Client: The target is the CutA1 divalent ion tolerance protein from the Microgenomates group: MVYYLSMDEVSMKPVFINIPCPTKEEAIKLCTGLLEQELCVTTKIYEHVRLMWLEEKKITGDDVVIMTLKTTDINIPKIHRYMAEHHSWGNPCVEVGGIPVSRSSPSSLICVDLV

The starting antibody Fv, with heavy (HC) and light (LC) chains each numbered sequentially, is: VH: EVQLQQSGAELVKPGASVKLSCTASGFSIDLNLIHWVKQRPEQGLEWIGRINPLNGRIKYDPKFQGKATITADTSSNTAYLQLSSLTSEDTAVYYCARLPPDPYWGQGTTLTVSS VL: DIVLTQSQKFMSTSVGDRVSVTCKASQNIDILLAWYQQKPGQSPKALIYSADIRESGVPDRFTGSGSGTDFTLTISNVQSEDLAEYFCQQFSEYPWTFGGGTKLEIK

Predicted complex (target, then binder):
């Protein structure tokens, strides 16, 4: 019991992870694989995302597809390995952010009411 | 190069058990579901089940519950299919495979159950 | 269990023709269907993922279409090496199931 109470105090933090993809087709393949591997609980795919930045005093941009994963921080290293193995770029940008959790399901990690 | 190398043909007697192996190269099985599929000419392809080697979770078709035992050893990058209480109905070609989203099939193992 | 029905068990065609292999699901599976090719004496090879996404290295003459319950694999400009059995597979719900197969013969 005492040992379990120590482990019960270790929490996993809910995170979202954004990963750019060159095409919707690849994003669908990657998201499907991540869900089947149980590395995330939900995914979203945003098409027609205009990525913009300043480069050498010029505003430039590129059109990308963004896949968004809802998962926990314990899965971040495994998701990095998954992307290295399956993503066509080999080493895509993996952006991690925390999620304020609201109650819409008993497994609040997979469902957020706002933002 | 992705490969799934399966163990050699087996000739076994009714009532025995057999353990078929499937070794991956070019990818890590702990980031890929490994499926087992039975093929007979008149019954076509039958999904037996799959294992998630990362978390050890297994799903079986109910028809194979009690007949088949799927295991994996991530240190040897190998998945296994054990078939028990063999009958002539178990005579088939058995494949290990990655299935969607990034499919690849092993070469198959022929099992013959003969008295 | 979801039943996948390929109504044509055998099809015969000629080099250069266009042929369509059909697969009907017993319930809505959205786009969660794959197509495989199995040449004689070989293991299955993936052709199409998610109803219409061609796998890497698959020739453009292979096209998948459909959603819901009705799916089609179309082979345009059939080649002699397309002699094979073609089957669909659903990955909508466990247990995963396969169609009965369609054997394509080339005259």
């Amino acid at each position: 019991m005492v040992y379990y109470l120590s482990m019960d105090e270790v929490s996993m933090k809910p995170v979202f992870i954004n990963i750019p993809c060159p095409t919707k087709e690849e994003a669908i393949k990657l998201c499907t694989g991540l869900l089947e591997q149980e590395l995330c609980v939900t995914t979203k795919i945003y098409e027609h995302v205009r990525l913009m930045w300043l480069e050498e005093k010029k505003i430039t941009g590129d059109d990308v597809v963004i896949m968004t994963l809802k998962t926990t921080d314990i899965n971040i290293p495994k998701i990095h390995r998954y992307m290295a193995e399956h993503h066509s770029w080999g080493n895509p940008c993996v952006e991690v952010g925390g999620i304020p959790v609201s109650r819409s399901s008993p497994s609040s990690l997979i469902c957020v009411d706002l933002v | 190069e992705v490969q799934l190398q399966q163990s050699g043909a087996e000739l076994v007697k009714p009532g025995a058990s057999v353990k078929l192996s499937c070794t991956a190269s070019g990818f890590s099985i702990d980031l890929n579901l490994i499926h087992w599929v039975k093929q007979r000419p008149e019954q076509g392809l039958e999904w037996i089940g799959r294992i998630n080697p990362l978390n050890g979770r297994i799903k079986y078709d109910p028809k194979f519950q009690g007949k088949a035992t799927i295991t994996a050893d991530t240190s040897s990058n190998t998945a296994y299919l054990q078939l028990s209480s063999l009958t002539s109905e178990d005579t088939a070609v058995y494949y290990c495979a990655r299935l969607p989203p990034d499919p690849y099939w092993g070469q198959g193992t022929t099992l013959t159950v003969s008295s | 269990d979801i039943v996948l029905t390929q109504s044509q068990k055998f099809m015969s065609t000629s080099v250069g023709d266009r042929v369509s292999v059909t697969c009907k699901a017993s319930q809505n599976i959205d786009i969660l269907l794959a197509w495989y090719q199995q040449k004689p004496g070989q293991s299955p090879k993936a052709l199409i993922y998610s109803a219409d996404i061609r796998e890497s290295g698959v020739p453009d003459r292979f096209t998948g279409s459909g959603s819901g319950t009705d799916f089609t694999l179309t082979i345009s400009n059939v080649q002699s090496e397309d002699l094979a059995e073609y089957f669909c597979q659903q990955f909508s719900e466990y247990p995963w199931t396969f169609g009965g197969g369609t054997k394509l013969e080339i005259k």

Consultant: All structures and binding effects here are computed by a model, not measured.

Client: If the first step changes W to Y at LC position 96, does binding suffer?

Consultant: Yes, it is predicted to suffer. LC W96, in CDR-L3, rests against target E36, and the smaller ring may cover that residue less well. With tyrosine, the antibody cannot be placed reliably, so that is only an inference. The starting design remains the current lead.

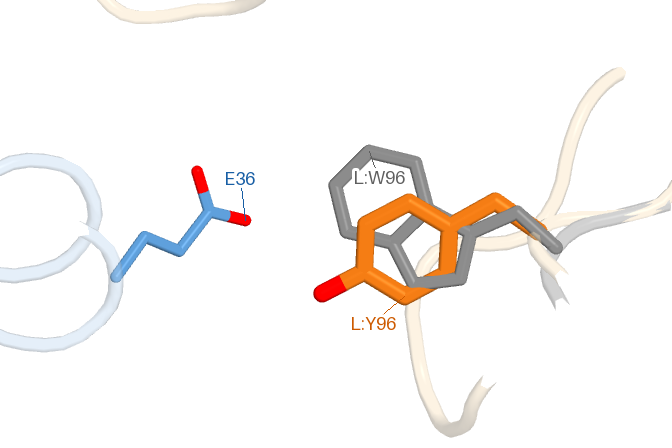
W to Y at LC position 96, with the old side chain gray, the new one orange and target E36 blue. Dashes in these pictures mark polar contacts in a single prediction; a bond that most other predictions lack is treated as absent in the text.

Client: Is L to Y at HC position 33 likely to strengthen binding?

Consultant: No, it is expected to weaken it, so leucine stays. HC L33, in CDR-H1, lies against target E36 and Q37. The variant has no dependable bound structure, but a bulky ring may crowd this part of the helix.

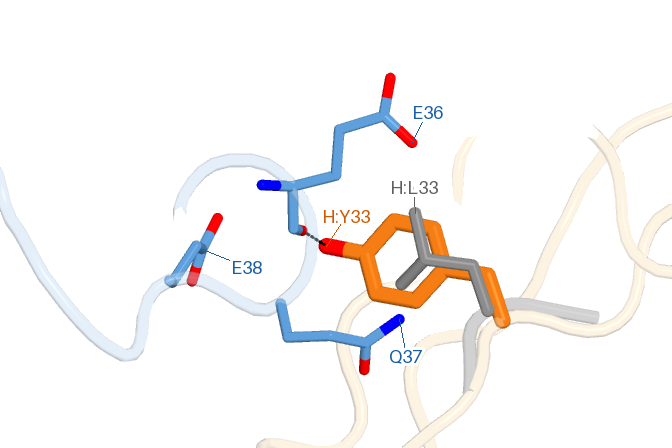
L to Y at HC position 33, with target E36, Q37 and E38.

Client: I need a short answer: what is the expected effect of I to Q at LC position 53?

Consultant: Essentially none is expected. Either side chain at this CDR-L2 position leans on target E25, and the polar amide finds no hydrogen bond there. The current lead is unchanged.

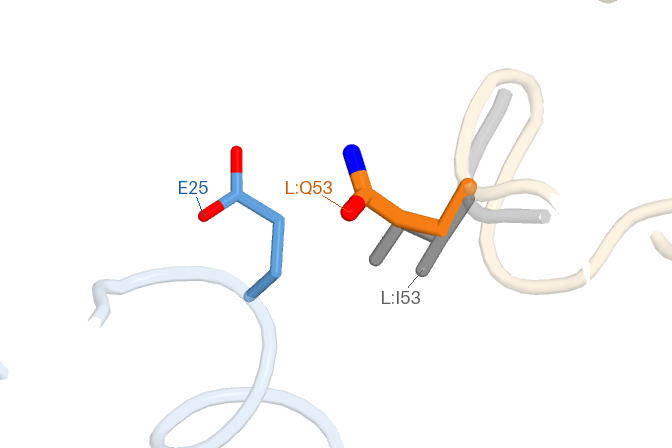
I to Q at LC position 53, with target E25.

Client: Would L to S at HC position 33 hurt how the antibody sticks?

Consultant: No, it is predicted to help. Where leucine only packed, serine hydrogen-bonds to target Q37 through both backbone and side chain, and HC R50 gains a salt bridge to target E36. A small polar residue seems to suit this polar patch and may leave the arginine more room. This becomes the current lead.

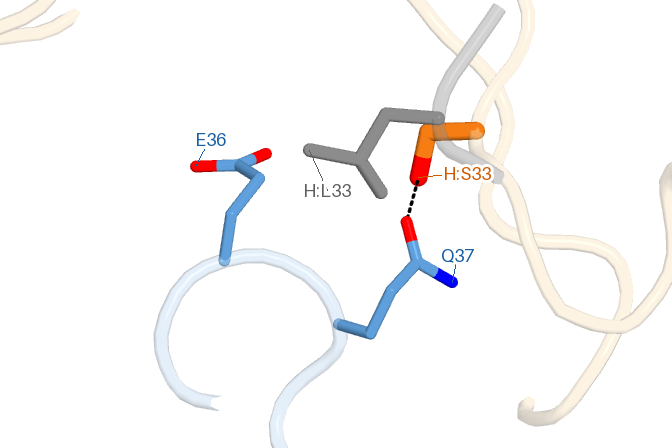
L to S at HC position 33, with target E36 and Q37.

Client: Does D to E at HC position 102 improve recognition of the target?

Consultant: No, predicted recognition is about the same. HC D102, in CDR-H3, forms a salt bridge with target K29 and a hydrogen bond with H86. The longer glutamate keeps the hydrogen bond and touches both residues but loses the salt bridge, perhaps an even trade. Aspartate stays.

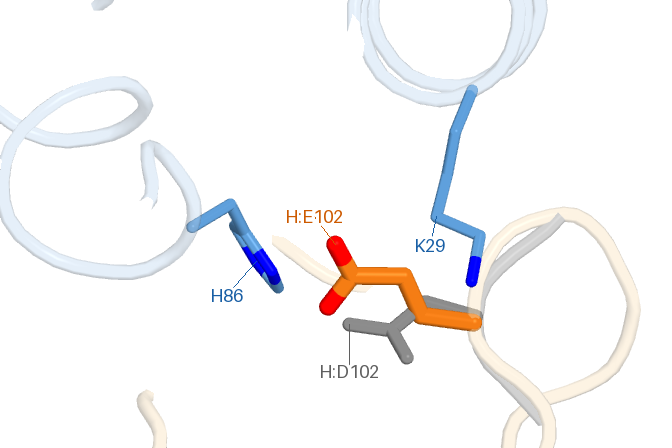
D to E at HC position 102, with target K29 and H86.

Client: Briefly: Y to D at LC position 49 plus W to H at LC position 96, and binding?

Consultant: The pair is predicted to impair it and is dropped. In the current lead, framework residue LC Y49 lies against target K29, and LC W96 against target E36. Losing those large aromatic surfaces is a plausible cause, but the variant's placement is uncertain and the blame cannot be divided.

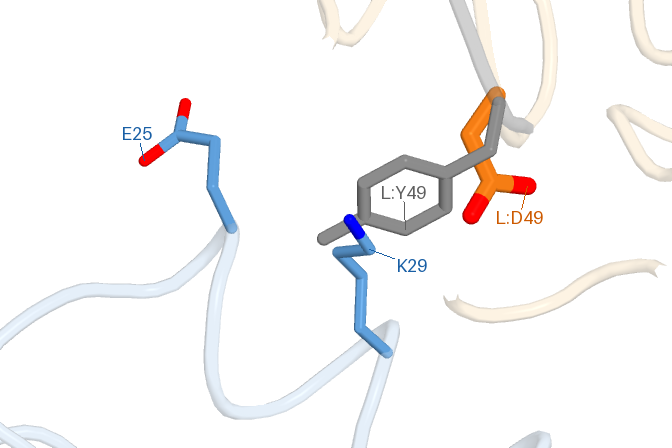
Y to D at LC position 49, with target E25 and K29.

Client: If the next step changes L to I at HC position 31, does binding suffer?

Consultant: No, modelled binding holds steady. HC L31, in CDR-H1, contacts target R81 and Y82, with a backbone hydrogen bond to Q37. Isoleucine instead meets R81 and E85, while HC D102 settles against target H86. The shifts appear to cancel, and leucine is kept.

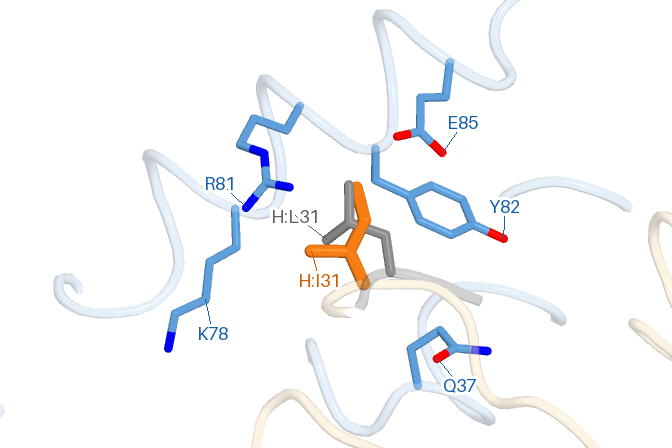
L to I at HC position 31, with target Q37, R81, Y82 and E85.

Client: Are N to K at HC position 32 and S to R at HC position 33 together likely to strengthen binding?

Consultant: No, predicted binding is far weaker, and neither is kept. In the current lead, HC N32 hydrogen-bonds to target E85 and H86, and HC S33 to target Q37. Long cationic side chains may not fit these close polar contacts, despite the glutamates nearby. No reliable complex emerges to confirm that or single out either change.

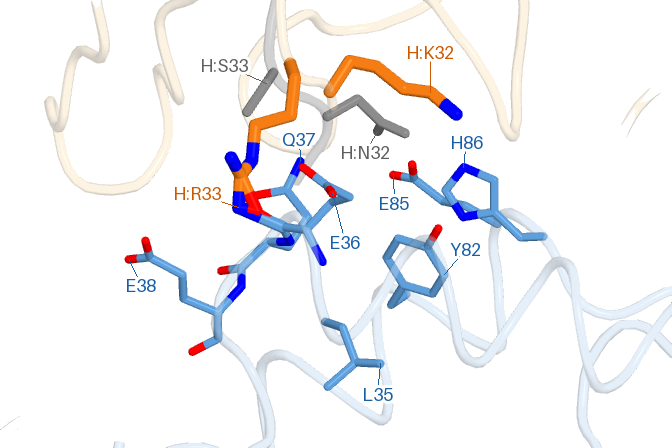
N to K at HC position 32 and S to R at HC position 33, with target E36, Q37, E85 and H86.

Client: In short, what is the expected effect of Y to F at LC position 49?

Consultant: It is expected to enhance binding. Tyrosine lies against target K29, whereas phenylalanine spreads across I28, K29 and T32. Removing the hydroxyl may let the ring sit more snugly on the helix. That apparently outweighs losing the HC S33 backbone bond to target Q37 and the HC R50 salt bridge to target E36. The change joins the current lead.

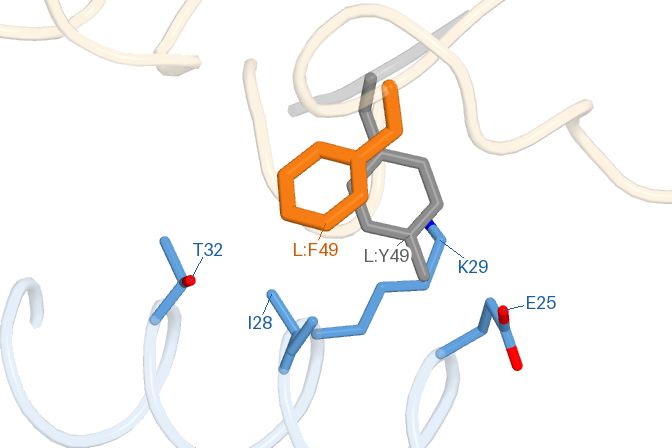
Y to F at LC position 49, with target I28, K29 and T32.

Client: On this background, would D to E at HC position 102 hurt binding?

Consultant: No, the prediction shows no real effect. Glutamate still touches target H86 but loses aspartate's hydrogen bond to it, while LC F91 picks up contact with target T32. The extra length again seems to offer nothing, so aspartate remains.

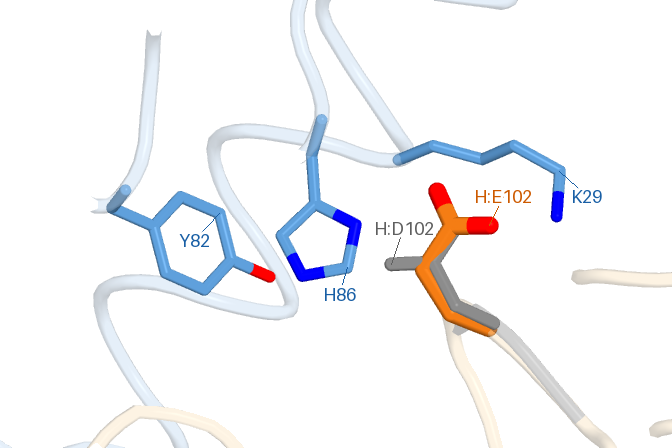
D to E at HC position 102, with target K29, Y82 and H86.

Client: Does R to E at HC position 50, with E to Q at LC position 55, improve recognition?

Consultant: No, predicted recognition worsens. HC R50, in CDR-H2, pairs with target E38, whereas glutamate makes no lasting contact and may be repelled. At LC position 55, in CDR-L2, a salt bridge to target K29 becomes a hydrogen bond. Also lost are hydrogen bonds from HC P101 to target K29 and LC Y94 to target E36, and LC F49's contact with target I28. Either change could be responsible, and both are discarded.

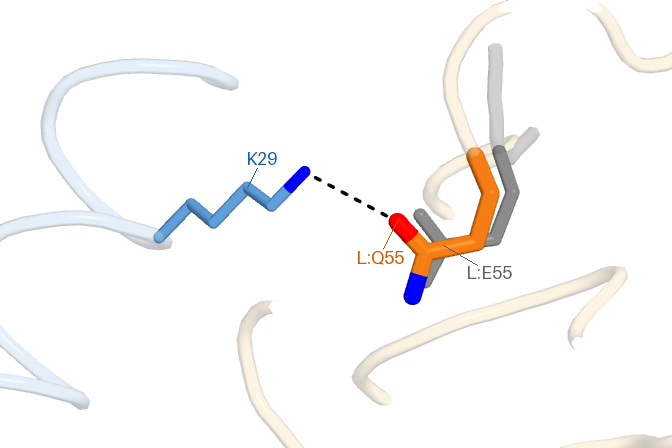
E to Q at LC position 55, with target K29.

Client: Briefly: S to H at HC position 28 plus E to N at LC position 55?

Consultant: No net effect on binding is predicted. Histidine keeps serine's CDR-H1 backbone bond to target E85, while the short, neutral asparagine gives up the salt bridge and only grazes target K29. HC P101 shifts from target T32 and G33 to H86, which loses its hydrogen bond with HC D102. A restored HC S33 backbone bond to target Q37 and LC F91 contact with target T32 may compensate. The current lead stands.

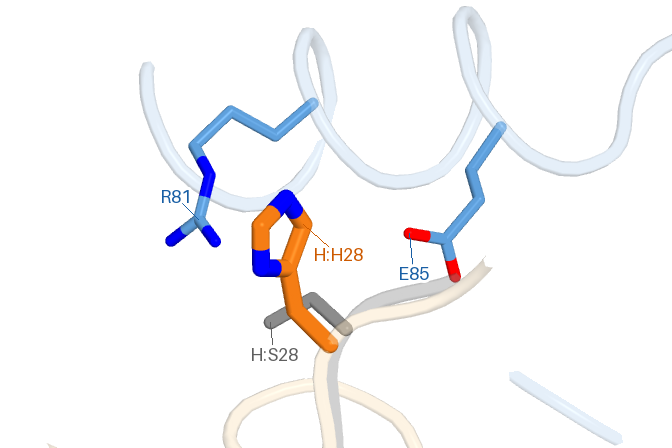
S to H at HC position 28, with target R81 and E85.

Client: With N to T at HC position 52, would binding suffer?

Consultant: No, it is predicted to hold steady. This CDR-H2 asparagine hydrogen-bonds to the backbone of target Q37, while threonine simply rests against that residue. HC D102 also loses packing with target H86. The asparagine's bond seems replaceable, but the change is not adopted.

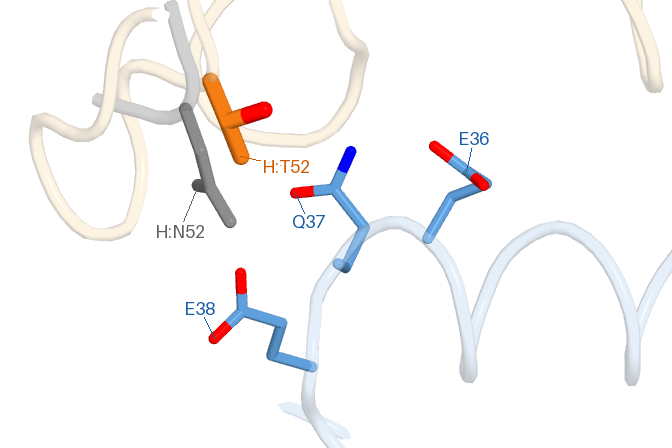
N to T at HC position 52, with target E36, Q37 and E38.

Client: Is L to Y at HC position 31 likely to strengthen binding?

Consultant: No, it is predicted to be neutral. Tyrosine keeps leucine's contacts with target R81 and Y82 and reaches K78, but HC D30 loses its salt bridge to target R81. The wider packing may just offset that loss. Leucine stays.

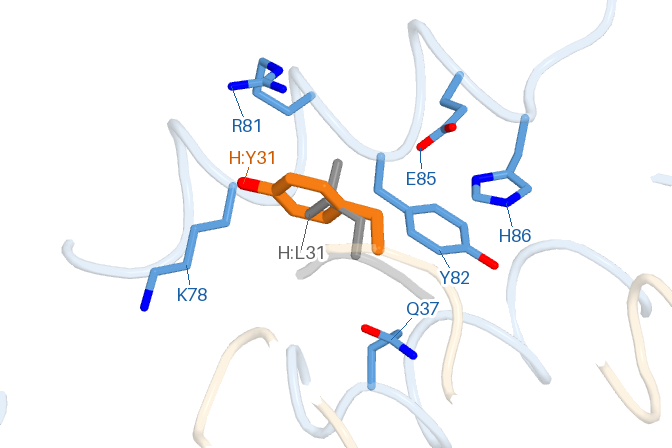
L to Y at HC position 31, with target K78, R81 and Y82.

Client: What is the expected effect of S to T at HC position 28 with P to F at HC position 100?

Consultant: They are expected to enhance binding. Threonine keeps the backbone bond to target E85 and adds a side-chain hydrogen bond to it. In CDR-H3, proline has no stable contact, whereas phenylalanine covers target T32, G33 and E36, plausibly using the space that glycine leaves on the helix.

HC S33 and HC N52 also gain hydrogen bonds to target Q37, and HC R50 regains its bridge to target E36. Meanwhile HC P101 leaves target T32 and G33, and HC D102 loses its bond to target H86. Neither change can be credited alone, and both enter the current lead.

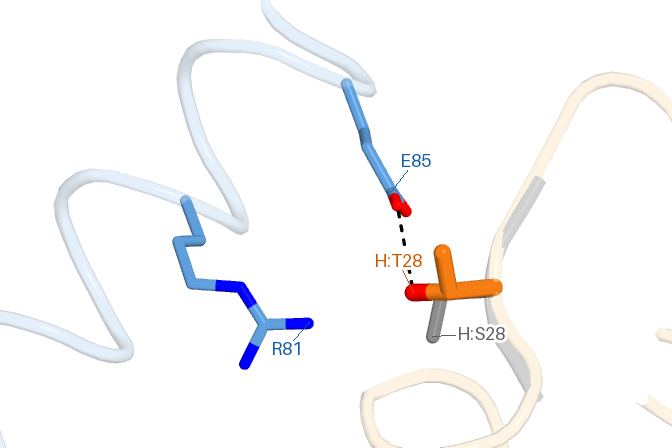
S to T at HC position 28, with target R81 and E85.

Client: Would N to S at HC position 32 with S to N at HC position 33 hurt binding?

Consultant: No, little effect is predicted. HC position 32 trades hydrogen bonds with target E85 and H86 for a backbone bond to Q37, and HC position 33 moves its bonding from target Q37 to E36. HC D30 and HC L31 gain backbone bonds to the target, but HC T28 loses its bonds to target E85, and HC R50 its bridge to target E36. Compact polar residues seem able to rearrange this network evenly. Neither change is kept.

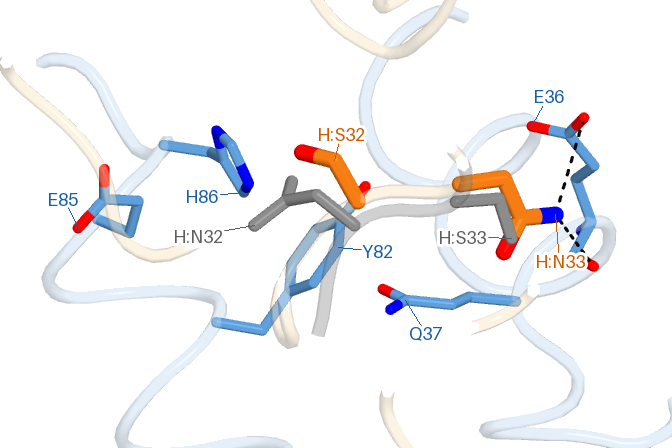
N to S at HC position 32 and S to N at HC position 33, with target E36, Q37, E85 and H86.

Client: Does L to I at HC position 31 improve recognition in the current lead?

Consultant: No, modelled recognition is unaffected. Isoleucine retains contact with target R81 and Y82 and adds E85, while HC R98 meets target H86 and HC P101 meets target Y82. The contacts do not explain why this brings no gain. Leucine remains.

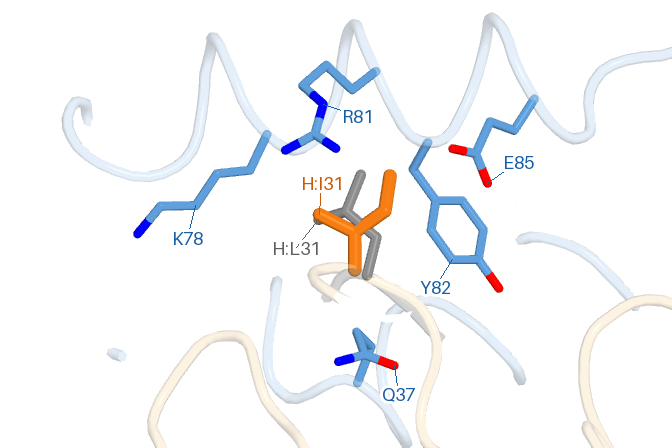
L to I at HC position 31, with target R81, Y82 and E85.

Client: Briefly: L to F at HC position 31, and binding?

Consultant: It is predicted to impair it, so the change is dropped. Phenylalanine keeps target R81 and reaches K78 but leaves Y82. HC D30 loses its bridge to target R81, although HC S33 gains a hydrogen bond to target E36. Tyrosine, on an earlier background, loses the same bridge without penalty while keeping target Y82, so the combined loss may be what matters.

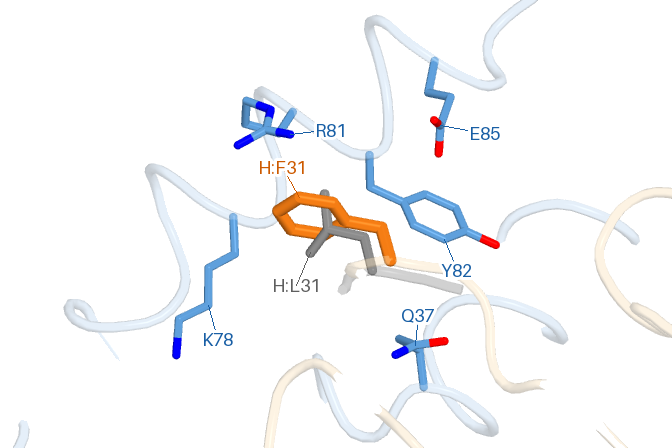
L to F at HC position 31, with target K78, R81 and Y82.

Client: Which design is best overall?

Consultant: The current lead, carrying S to T at HC position 28, L to S at HC position 33, P to F at HC position 100 and Y to F at LC position 49. Its predicted binding is far better than the starting design's, with moderate confidence in the modelled interface.

Its sequence is: VH: EVQLQQSGAELVKPGASVKLSCTASGFTIDLNSIHWVKQRPEQGLEWIGRINPLNGRIKYDPKFQGKATITADTSSNTAYLQLSSLTSEDTAVYYCARLFPDPYWGQGTTLTVSS VL: DIVLTQSQKFMSTSVGDRVSVTCKASQNIDILLAWYQQKPGQSPKALIFSADIRESGVPDRFTGSGSGTDFTLTISNVQSEDLAEYFCQQFSEYPWTFGGGTKLEIK

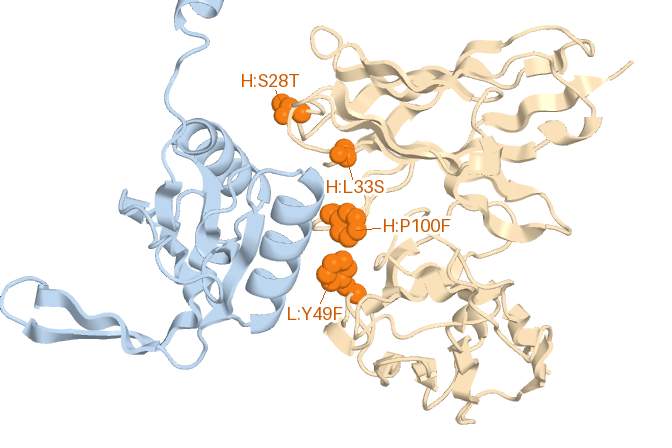
The whole final complex, with the target pale blue, the binder pale orange and side chains that differ from the start as orange spheres.

Client: What does this target want from a binder?

Consultant: The predictions favor nonpolar rings along the target helix from K29 to E36: phenylalanine at LC position 49 and probably at HC position 100, whose gain comes jointly with HC T28 bonding to target E85. They favor compact polar residues at HC positions 32 and 33, facing target Q37, E85 and H86. At HC position 31, against target R81, leucine, isoleucine and tyrosine fare alike.

Complementary charges surround these contacts: HC R50 and HC R57 at target E38, HC D30 at target R81, and HC D102 and LC E55 at target K29. Some of those bridges can be traded for other contacts.

The predictions argue against bulk at HC position 33, phenylalanine at HC position 31 and a smaller ring in place of LC W96. From paired changes only, they also disfavor long cationic residues at HC positions 32 and 33, and acidic ones at HC position 50 or LC position 49.